Client: What is the target?

Consultant: A bacterial rhodanese-related sulfurtransferase, or possibly one domain of it. The site is a patch of strands and loops that mixes nonpolar side chains with polar and charged ones.

Client: Here is the target sequence: MELNTLAWLQTWYSSRCDGTWEHSHGVKIDALDNSGWLVTVDVDDSLHSRTLSEERDDQDWINCKVVDNQFVGAGGPGNLVEVLSIFRSWLTES

And the starting nanobody: EVQLVESGGGLVQPGGSLRLSCAASGGTFRRMKIGWFRQAPGKEREFVAAILVAVDKTAYADSVKGRFTISADNSKNTAYLQMNSLKPEDTAVYYCAKEKGNLWGDWGQGTLVTVSS

Predicted complex (target, then binder):
């Protein structure tokens, strides 16, 4: 039985907190000015630079990348869970 | 309140290049979608290019694809329009704007680009 994406994110963050790591690493979930979601997660050097972009509809799209030790994912108003699932996937397969 | 200021316009020969700048103040640049538009005398304002800053997602009008490149620099709160292989029909006042709620606003004052031999 897998954790839902939000529960997984909480567990992952909690497991990384050691009194030091969390002072320089954060998770942000924002709304974009033009509608949609922006997810930014500070990650370690272990994640490779990569991109994924899919546009299915004006309100159904994602755009994700890893750059400069940061995951940055954006998506349409209904794509927050998808963006977080992409982060989960990229983090757990590496 | 978001304010956008264009710069970099000028006179250039056909085939030449220019880079326009759109400097933003106010708001959070990383959350913005910035667009470039242009208006030639006697014509309606038309879309040129747009960028979703946080992830560098771009879109272009068909008339400029392959010749113009939009980019953004978060450290300078500035979006750029690199215009190459300029043609006389690119002559226009160029405006930048920010999209919010599917509407373009916070328009700059514009910068004139003239392509003429």
């Amino acid at each position: 039985m897998e954790l839902n994406t939000l529960a997984w994110l909480q567990t992952w963050y909690s497991s990384r907190c050691d009194g030091t790591w969390e002072h320089s690493h954060g998770v942000k979930i924002d709304a974009l000015d033009n509608s949609g979601w922006l997810v930014t997660v500070d990650v370690d050097d272990s994640l490779h630079s990569r991109t994924l972009s899919e546009e299915r509809d004006d309100q159904d799209w994602i755009n994700c990348k890893v750059v400069d030790n940061q995951f940055v994912g954006a998506g349409g108003p209904g794509n927050l869970v998808e963006v977080l699932s992409i982060f989960r996937s990229w983090l757990t397969e590496s | 309140e978001v304010q956008l200021v264009e710069s970099g316009g000028g006179l250039v020969q056909p085939g030449g290049s220019l880079r326009l700048s759109c400097a933003a103040s106010g708001g959070t640049f990383r959350r913005m979608k910035i667009g470039w538009f242009r208006q030639a005398p006697g014509k309606e304002r038309e879309f040129v290019a747009a960028i979703l800053v946080a992830v560098d997602k771009t879109a272009y009008a068909d008339s400029v694809k392959g010749r113009f490149t939009i980019s953004a620099d978060n450290s300078k709160n500035t979006a750029y329009l690199q215009m190459n292989s300029l043609k006389p029909e690119d002559t226009a006042v160029y405006y930048c704007a920010k999209e919010k709620g599917n509407l373009w606003g916070d328009w700059g004052q514009g910068t004139l680009v003239t392509v003429s031999s």

Consultant: Numbering is sequential along each chain and follows no antibody scheme. All structures and binding outcomes here are computed, and none is measured.

Client: What does E99K do in the nanobody's CDR3?

Consultant: The design ranks about the same, so the starting sequence remains the current lead. Glutamate and lysine both rest against target Asn34, which suggests that this contact with a neutral amide is tolerant of either charge.

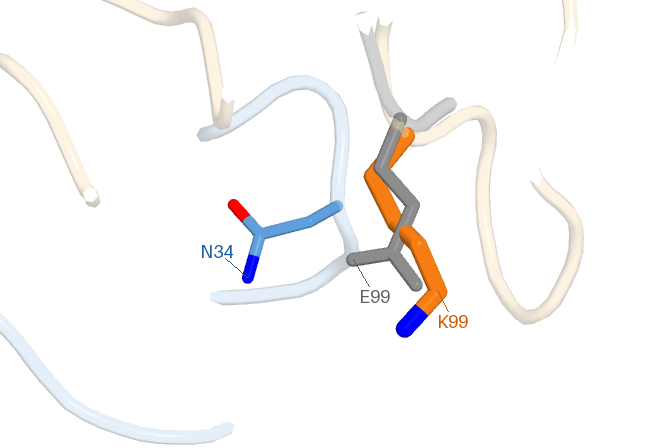
E99K beside target Asn34, with the old side chain gray, the new one orange and target residues blue. In every panel, a dashed line is a polar contact in that particular model; some don't hold up in repeat predictions, and the text doesn't count them.

Client: And R30M/N102G, in CDR1 and CDR3?

Consultant: The predicted effect is positive, and this becomes the current lead. Binder Arg30 grazes target Leu38 and Thr40, while Met30 grazes Leu32, Leu38 and Val72, nonpolar surroundings that may suit methionine. Position 102 only brushes target Asn34 before and after. Binder Arg31 gains a salt bridge to target Asp30 and contact with Leu32. Neither mutation can be credited alone.

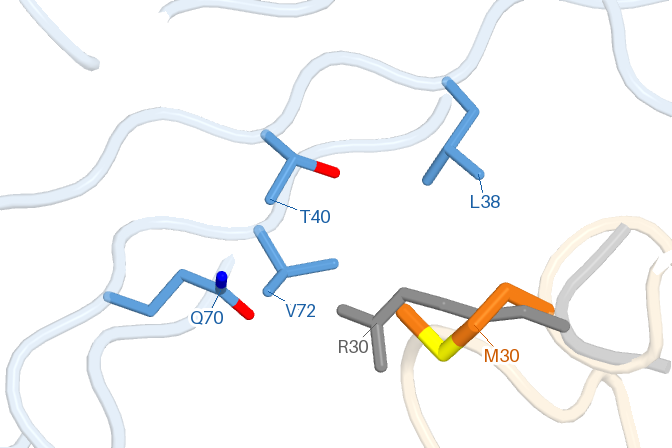
R30M with target Leu38, Thr40, Gln70 and Val72.

Client: What about M32H in CDR1?

Consultant: It ranks far worse, and no reliable binding pose emerges. Binder Met32 hardly reaches target Asp33, so the contacts don't explain the loss. It might support the loop's shape.

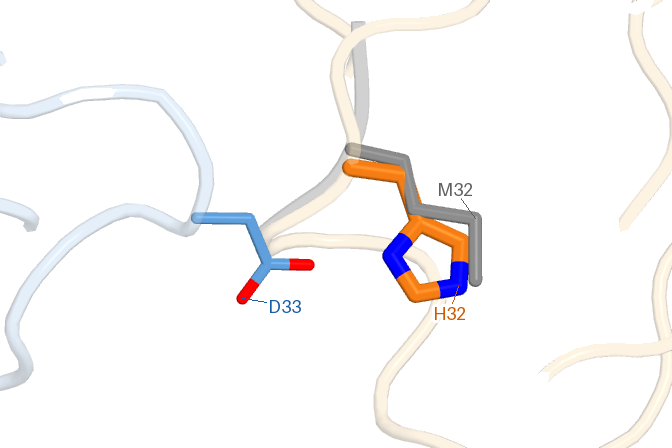
M32H near target Asp33.

Client: How does A54L fare in CDR2?

Consultant: It is expected to hurt badly. Binder Ala54 sits against target Leu38, and with leucine the nanobody has no dependable placement. The chemistry is still nonpolar, so the extra bulk is the likely problem.

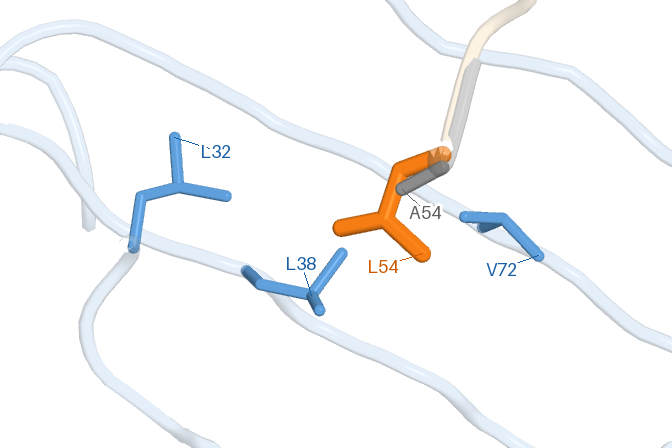
A54L laid onto the earlier pose, with target Leu32, Leu38 and Val72.

Client: And V55Q, next door?

Consultant: This ranks much worse. Binder Val55 nestles against target Asn63, Val72 and Ala74. Glutamine leaves the nonpolar pair, touching Trp61 and making a backbone hydrogen bond with Asn63. The pose shifts, separating binder Leu52 from target Trp61, binder Ala54 from target Leu38, and binder Asp56 from target Lys65. The new bonding apparently cannot replace that fit.

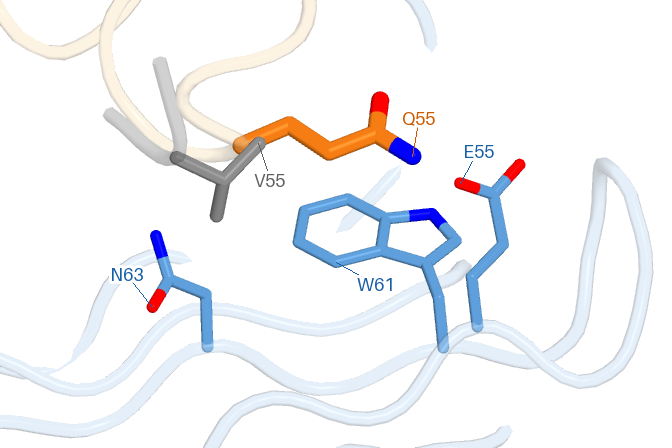
V55Q with target Glu55, Trp61 and Asn63, the old binder laid onto the new pose.

Client: What happens with L52H/D56S, both in CDR2?

Consultant: The predicted effect is strongly negative. Like leucine, binder His52 lies against target Trp61, and it adds a hydrogen bond to Asn34. But binder Ser56 only skims target Lys65, where aspartate forms a salt bridge, and binder Glu99 loses a hydrogen bond to Asn34. The missing charge pair, the more polar residue at 52, or both could be responsible.

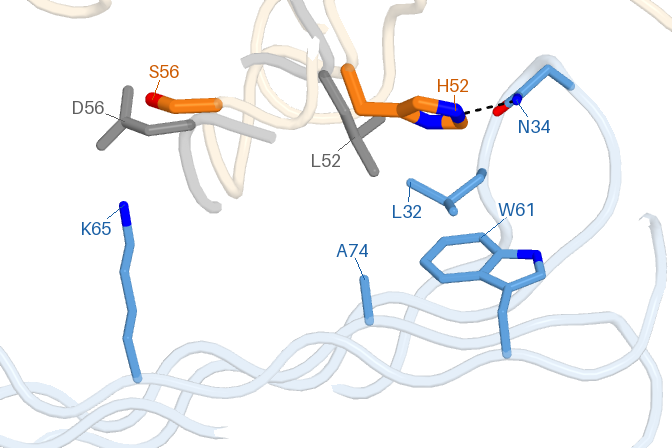
L52H/D56S with target Leu32, Asn34, Trp61, Lys65 and Ala74.

Client: And L52E/A54E?

Consultant: That design ranks far worse, with no trustworthy pose. It puts carboxylates where binder Leu52 meets target Trp61 and binder Ala54 meets target Leu38. Shedding water from a charge to sit against nonpolar groups is costly, which plausibly matters at either position.

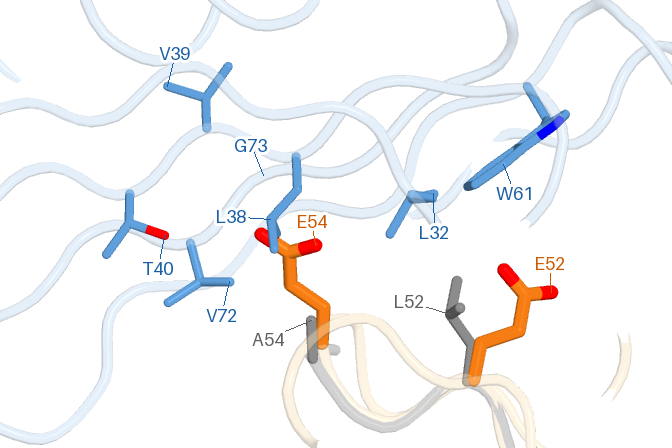
L52E/A54E laid onto the earlier pose, with target Leu32, Leu38, Val39, Thr40, Trp61, Val72 and Gly73.

Client: What does A54G do?

Consultant: It is expected to hurt greatly, and the pose becomes uncertain. Glycine removes the methyl group facing target Leu38 and loosens the backbone. Taken with leucine, this suggests that the position needs filling, but only by something small.

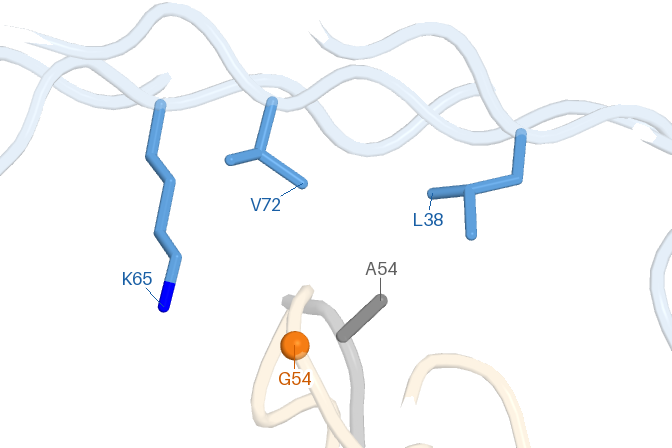
A54G laid onto the earlier pose, with target Leu38, Lys65 and Val72.

Client: And A54T?

Consultant: Threonine also ranks far worse, without a convincing pose. It is only modestly larger than alanine, but its branch and hydroxyl may be too much beside target Leu38.

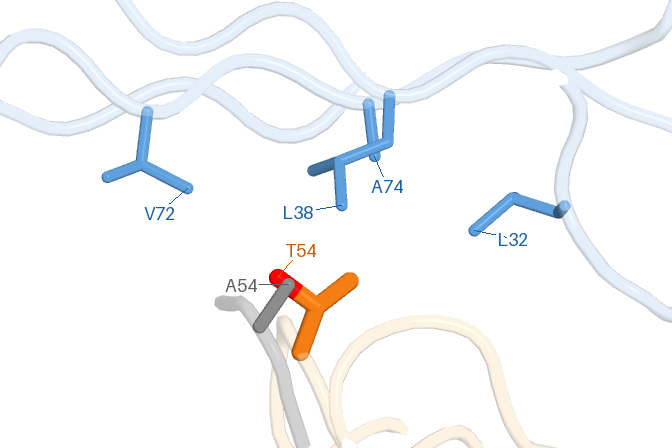
A54T with target Leu32, Leu38, Val72 and Ala74.

Client: How about R31I in CDR1?

Consultant: The predicted effect is large and negative. Binder Arg31 forms salt bridges with target Asp30 and Asp33, leans on Leu32, and hydrogen-bonds to the backbone at Ala31 and Asp33. Isoleucine has neither the charge nor side-chain donors, which probably explains why no credible pose remains.

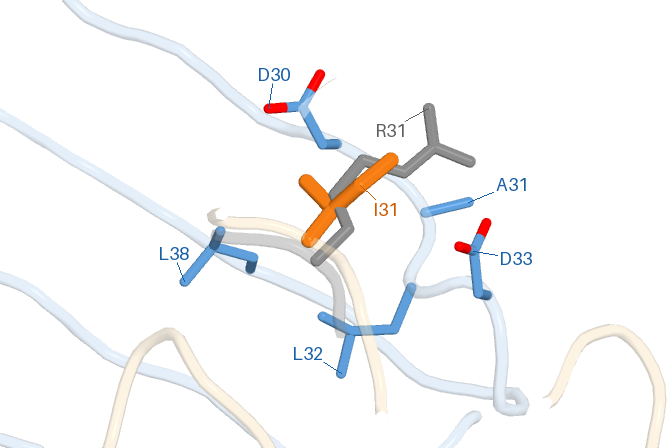
R31I with target Asp30, Ala31, Leu32, Asp33 and Leu38.

Client: What comes of A54Q/K57Y in CDR2?

Consultant: It ranks much worse, and the binding mode is unresolved. Glutamine brings polar bulk toward target Leu38, while tyrosine removes the charge that pairs binder Lys57 with target Glu55. Given the other replacements at 54, glutamine could be enough, so this says little about tyrosine.

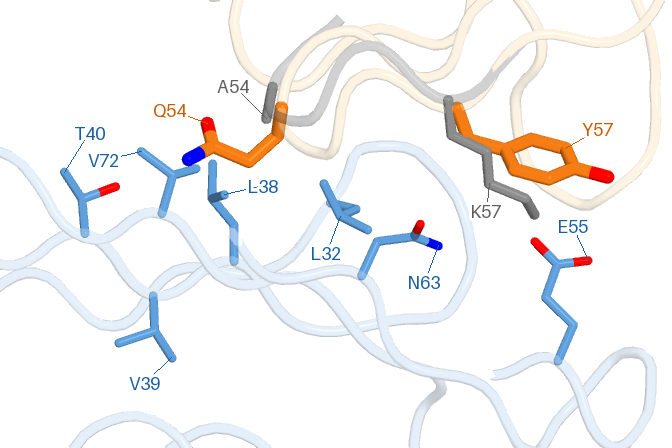
A54Q/K57Y laid onto the earlier pose, with target Leu32, Leu38, Val39, Thr40, Glu55, Asn63 and Val72.

Client: And A54D?

Consultant: Aspartate is expected to hurt severely, again leaving no reliable pose. Short as it is, it puts a charge where alanine's methyl meets target Leu38, presumably a mismatch in both size and polarity.

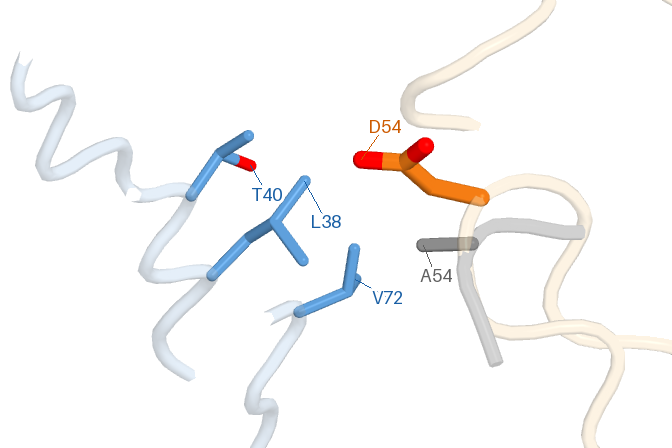
A54D with target Leu38, Thr40 and Val72.

Client: What about V55I?

Consultant: It ranks far worse. Binder Ile55 keeps contact with target Asn63 and reaches Trp61, but loses Val72 and Ala74. The salt bridge from binder Arg31 to target Asp30 also goes. Both isoleucine and glutamine lose that nonpolar pair, suggesting that valine's size matters and hydrophobicity alone is insufficient.

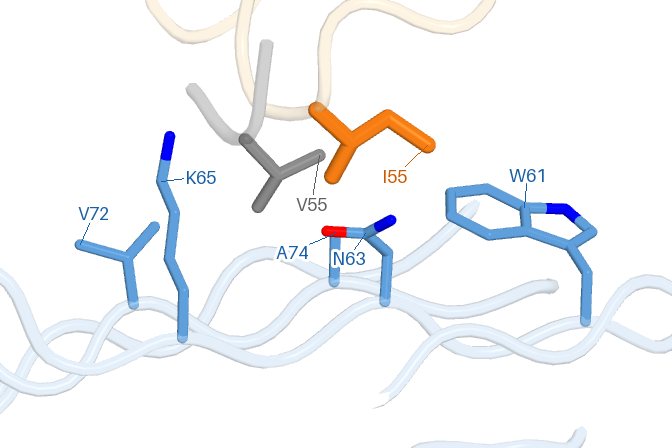
V55I with target Trp61, Asn63, Lys65, Val72 and Ala74.

Client: And K57R?

Consultant: This one ranks better and becomes the current lead, on top of R30M/N102G. Binder Arg57 keeps lysine's salt bridge to target Glu55 and its contact with Asn63, and adds contact with Trp61. The flat guanidinium group likely suits a spot with both an acid and an aromatic ring. Binder Glu99 also gains a backbone hydrogen bond with target Asn34.

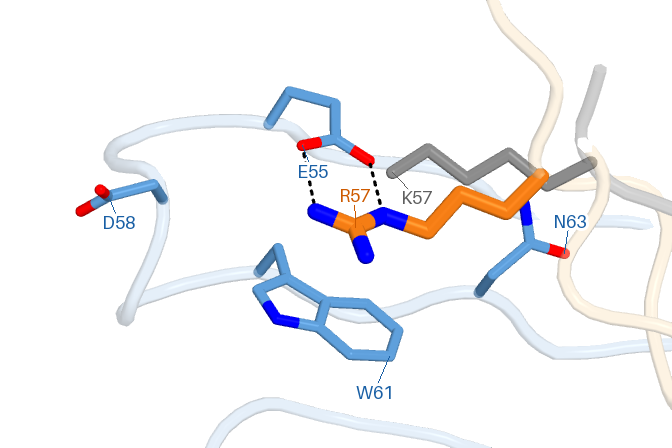
K57R with target Glu55, Asp58, Trp61 and Asn63.

Client: How does V55L/R57G compare?

Consultant: The predicted effect is strongly negative, with no settled pose. Leucine enlarges the binder side chain facing target Asn63, Val72 and Ala74, and glycine removes the one reaching Glu55 and Trp61. Either change could account for it.

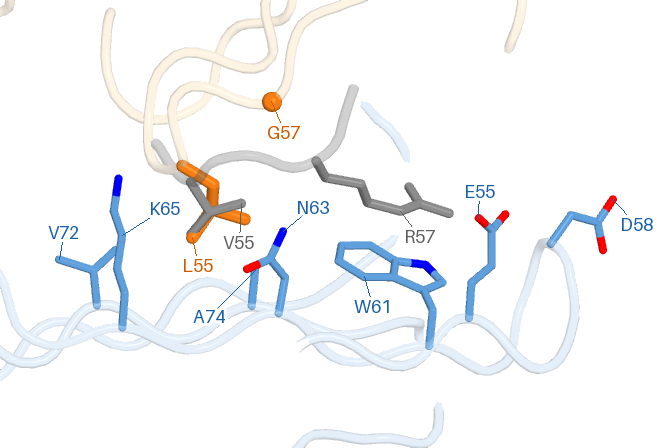
V55L/R57G with target Glu55, Asp58, Trp61, Asn63, Lys65, Val72 and Ala74.

Client: And R57Q/G101F, in CDR2 and CDR3?

Consultant: The design ranks worse. Binder Gln57 hydrogen-bonds to target Asn63 but gives up the Glu55 salt bridge and the Trp61 contact. Binder Phe101 keeps glycine's backbone hydrogen bond with target Asn34. The losses at 57 look the likelier cause, though the two mutations aren't separated.

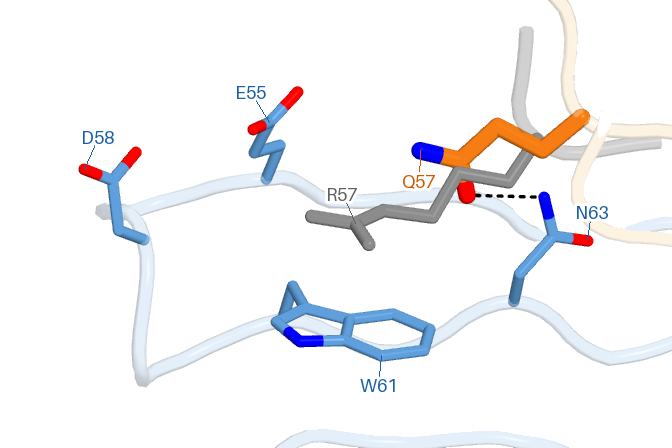
R57Q with target Glu55, Asp58, Trp61 and Asn63.

Client: What does K33T do in CDR1?

Consultant: It is expected to help, and joins the current lead. Binder Lys33 only brushes target Asn34, and threonine has no persistent target contact. A backbone hydrogen bond with Asn34 appears at binder Gly102 as the one at Glu99 disappears. The contacts offer no clear reason for the gain, though a shorter side chain may let CDR3 settle differently.

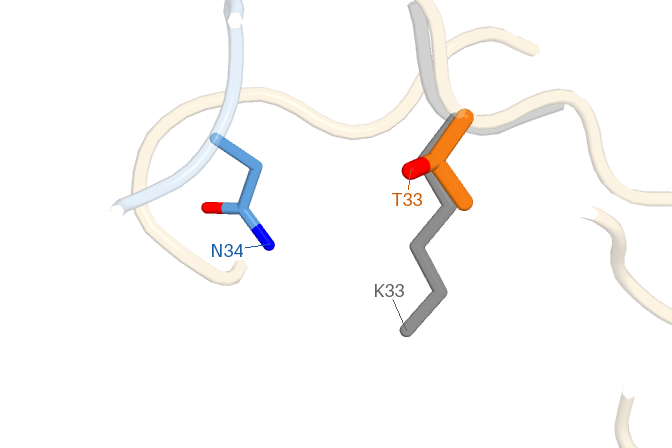
K33T near target Asn34.

Client: And R31Y?

Consultant: It ranks far worse, so the current lead stands. Binder Tyr31 retains the backbone bond to target Asp33 and touches Leu38, but loses Leu32 and replaces the Asp30 salt bridge with a hydrogen bond. Together with isoleucine, this points to a need for arginine's charge and reach.

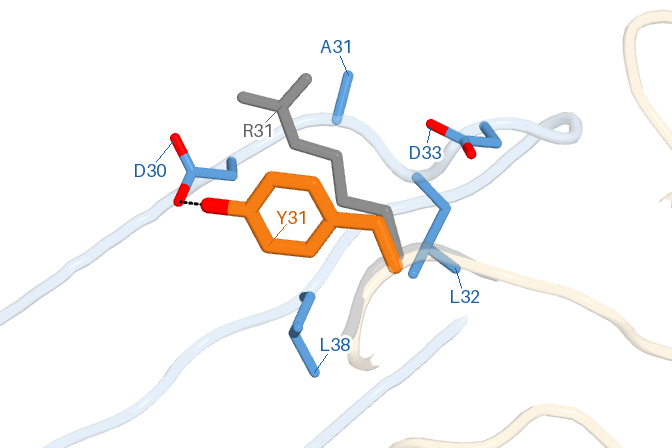
R31Y with target Asp30, Ala31, Leu32, Asp33 and Leu38.

Client: Which design is best overall?

Consultant: The one carrying R30M/K33T/K57R/N102G. It ranks far better than the start, and its predicted interface is confident.

Its sequence is: EVQLVESGGGLVQPGGSLRLSCAASGGTFMRMTIGWFRQAPGKEREFVAAILVAVDRTAYADSVKGRFTISADNSKNTAYLQMNSLKPEDTAVYYCAKEKGGLWGDWGQGTLVTVSS

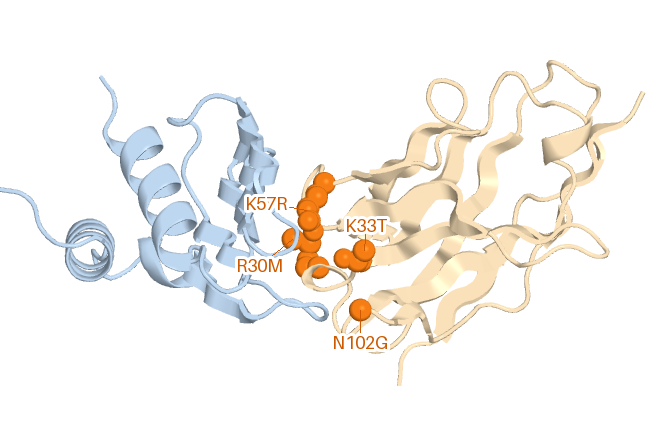
The final complex, with the target pale blue, the binder pale orange and side chains that differ from the start as orange spheres.

Client: So what does this target want from a binder?

Consultant: The predictions favor a closely fitted nonpolar CDR2. That means binder Leu52 against target Leu32 and Trp61, binder Ala54 against target Leu38, and binder Val55 against target Asn63, Val72 and Ala74.

Around it, they favor positive charges meeting the target's acids: binder Arg31 at Asp30, Arg57 at Glu55 and Lys98 at Asp33, although Lys98 is never varied. Binder Glu99, Gly101 and Gly102 hydrogen-bond with target Asn34, the glycines through backbone bonds. At the binder's margins, threonine is preferred to lysine at 33, and Met30 with Gly102 is favored as a pair.

The predictions argue against resizing or adding polarity at binder 54 and 55, replacing Arg31 with a neutral residue, or putting histidine at 32. Changing Leu52 or Asp56, or removing the charge at 57, also looks unfavorable, though that evidence comes only from combined mutations.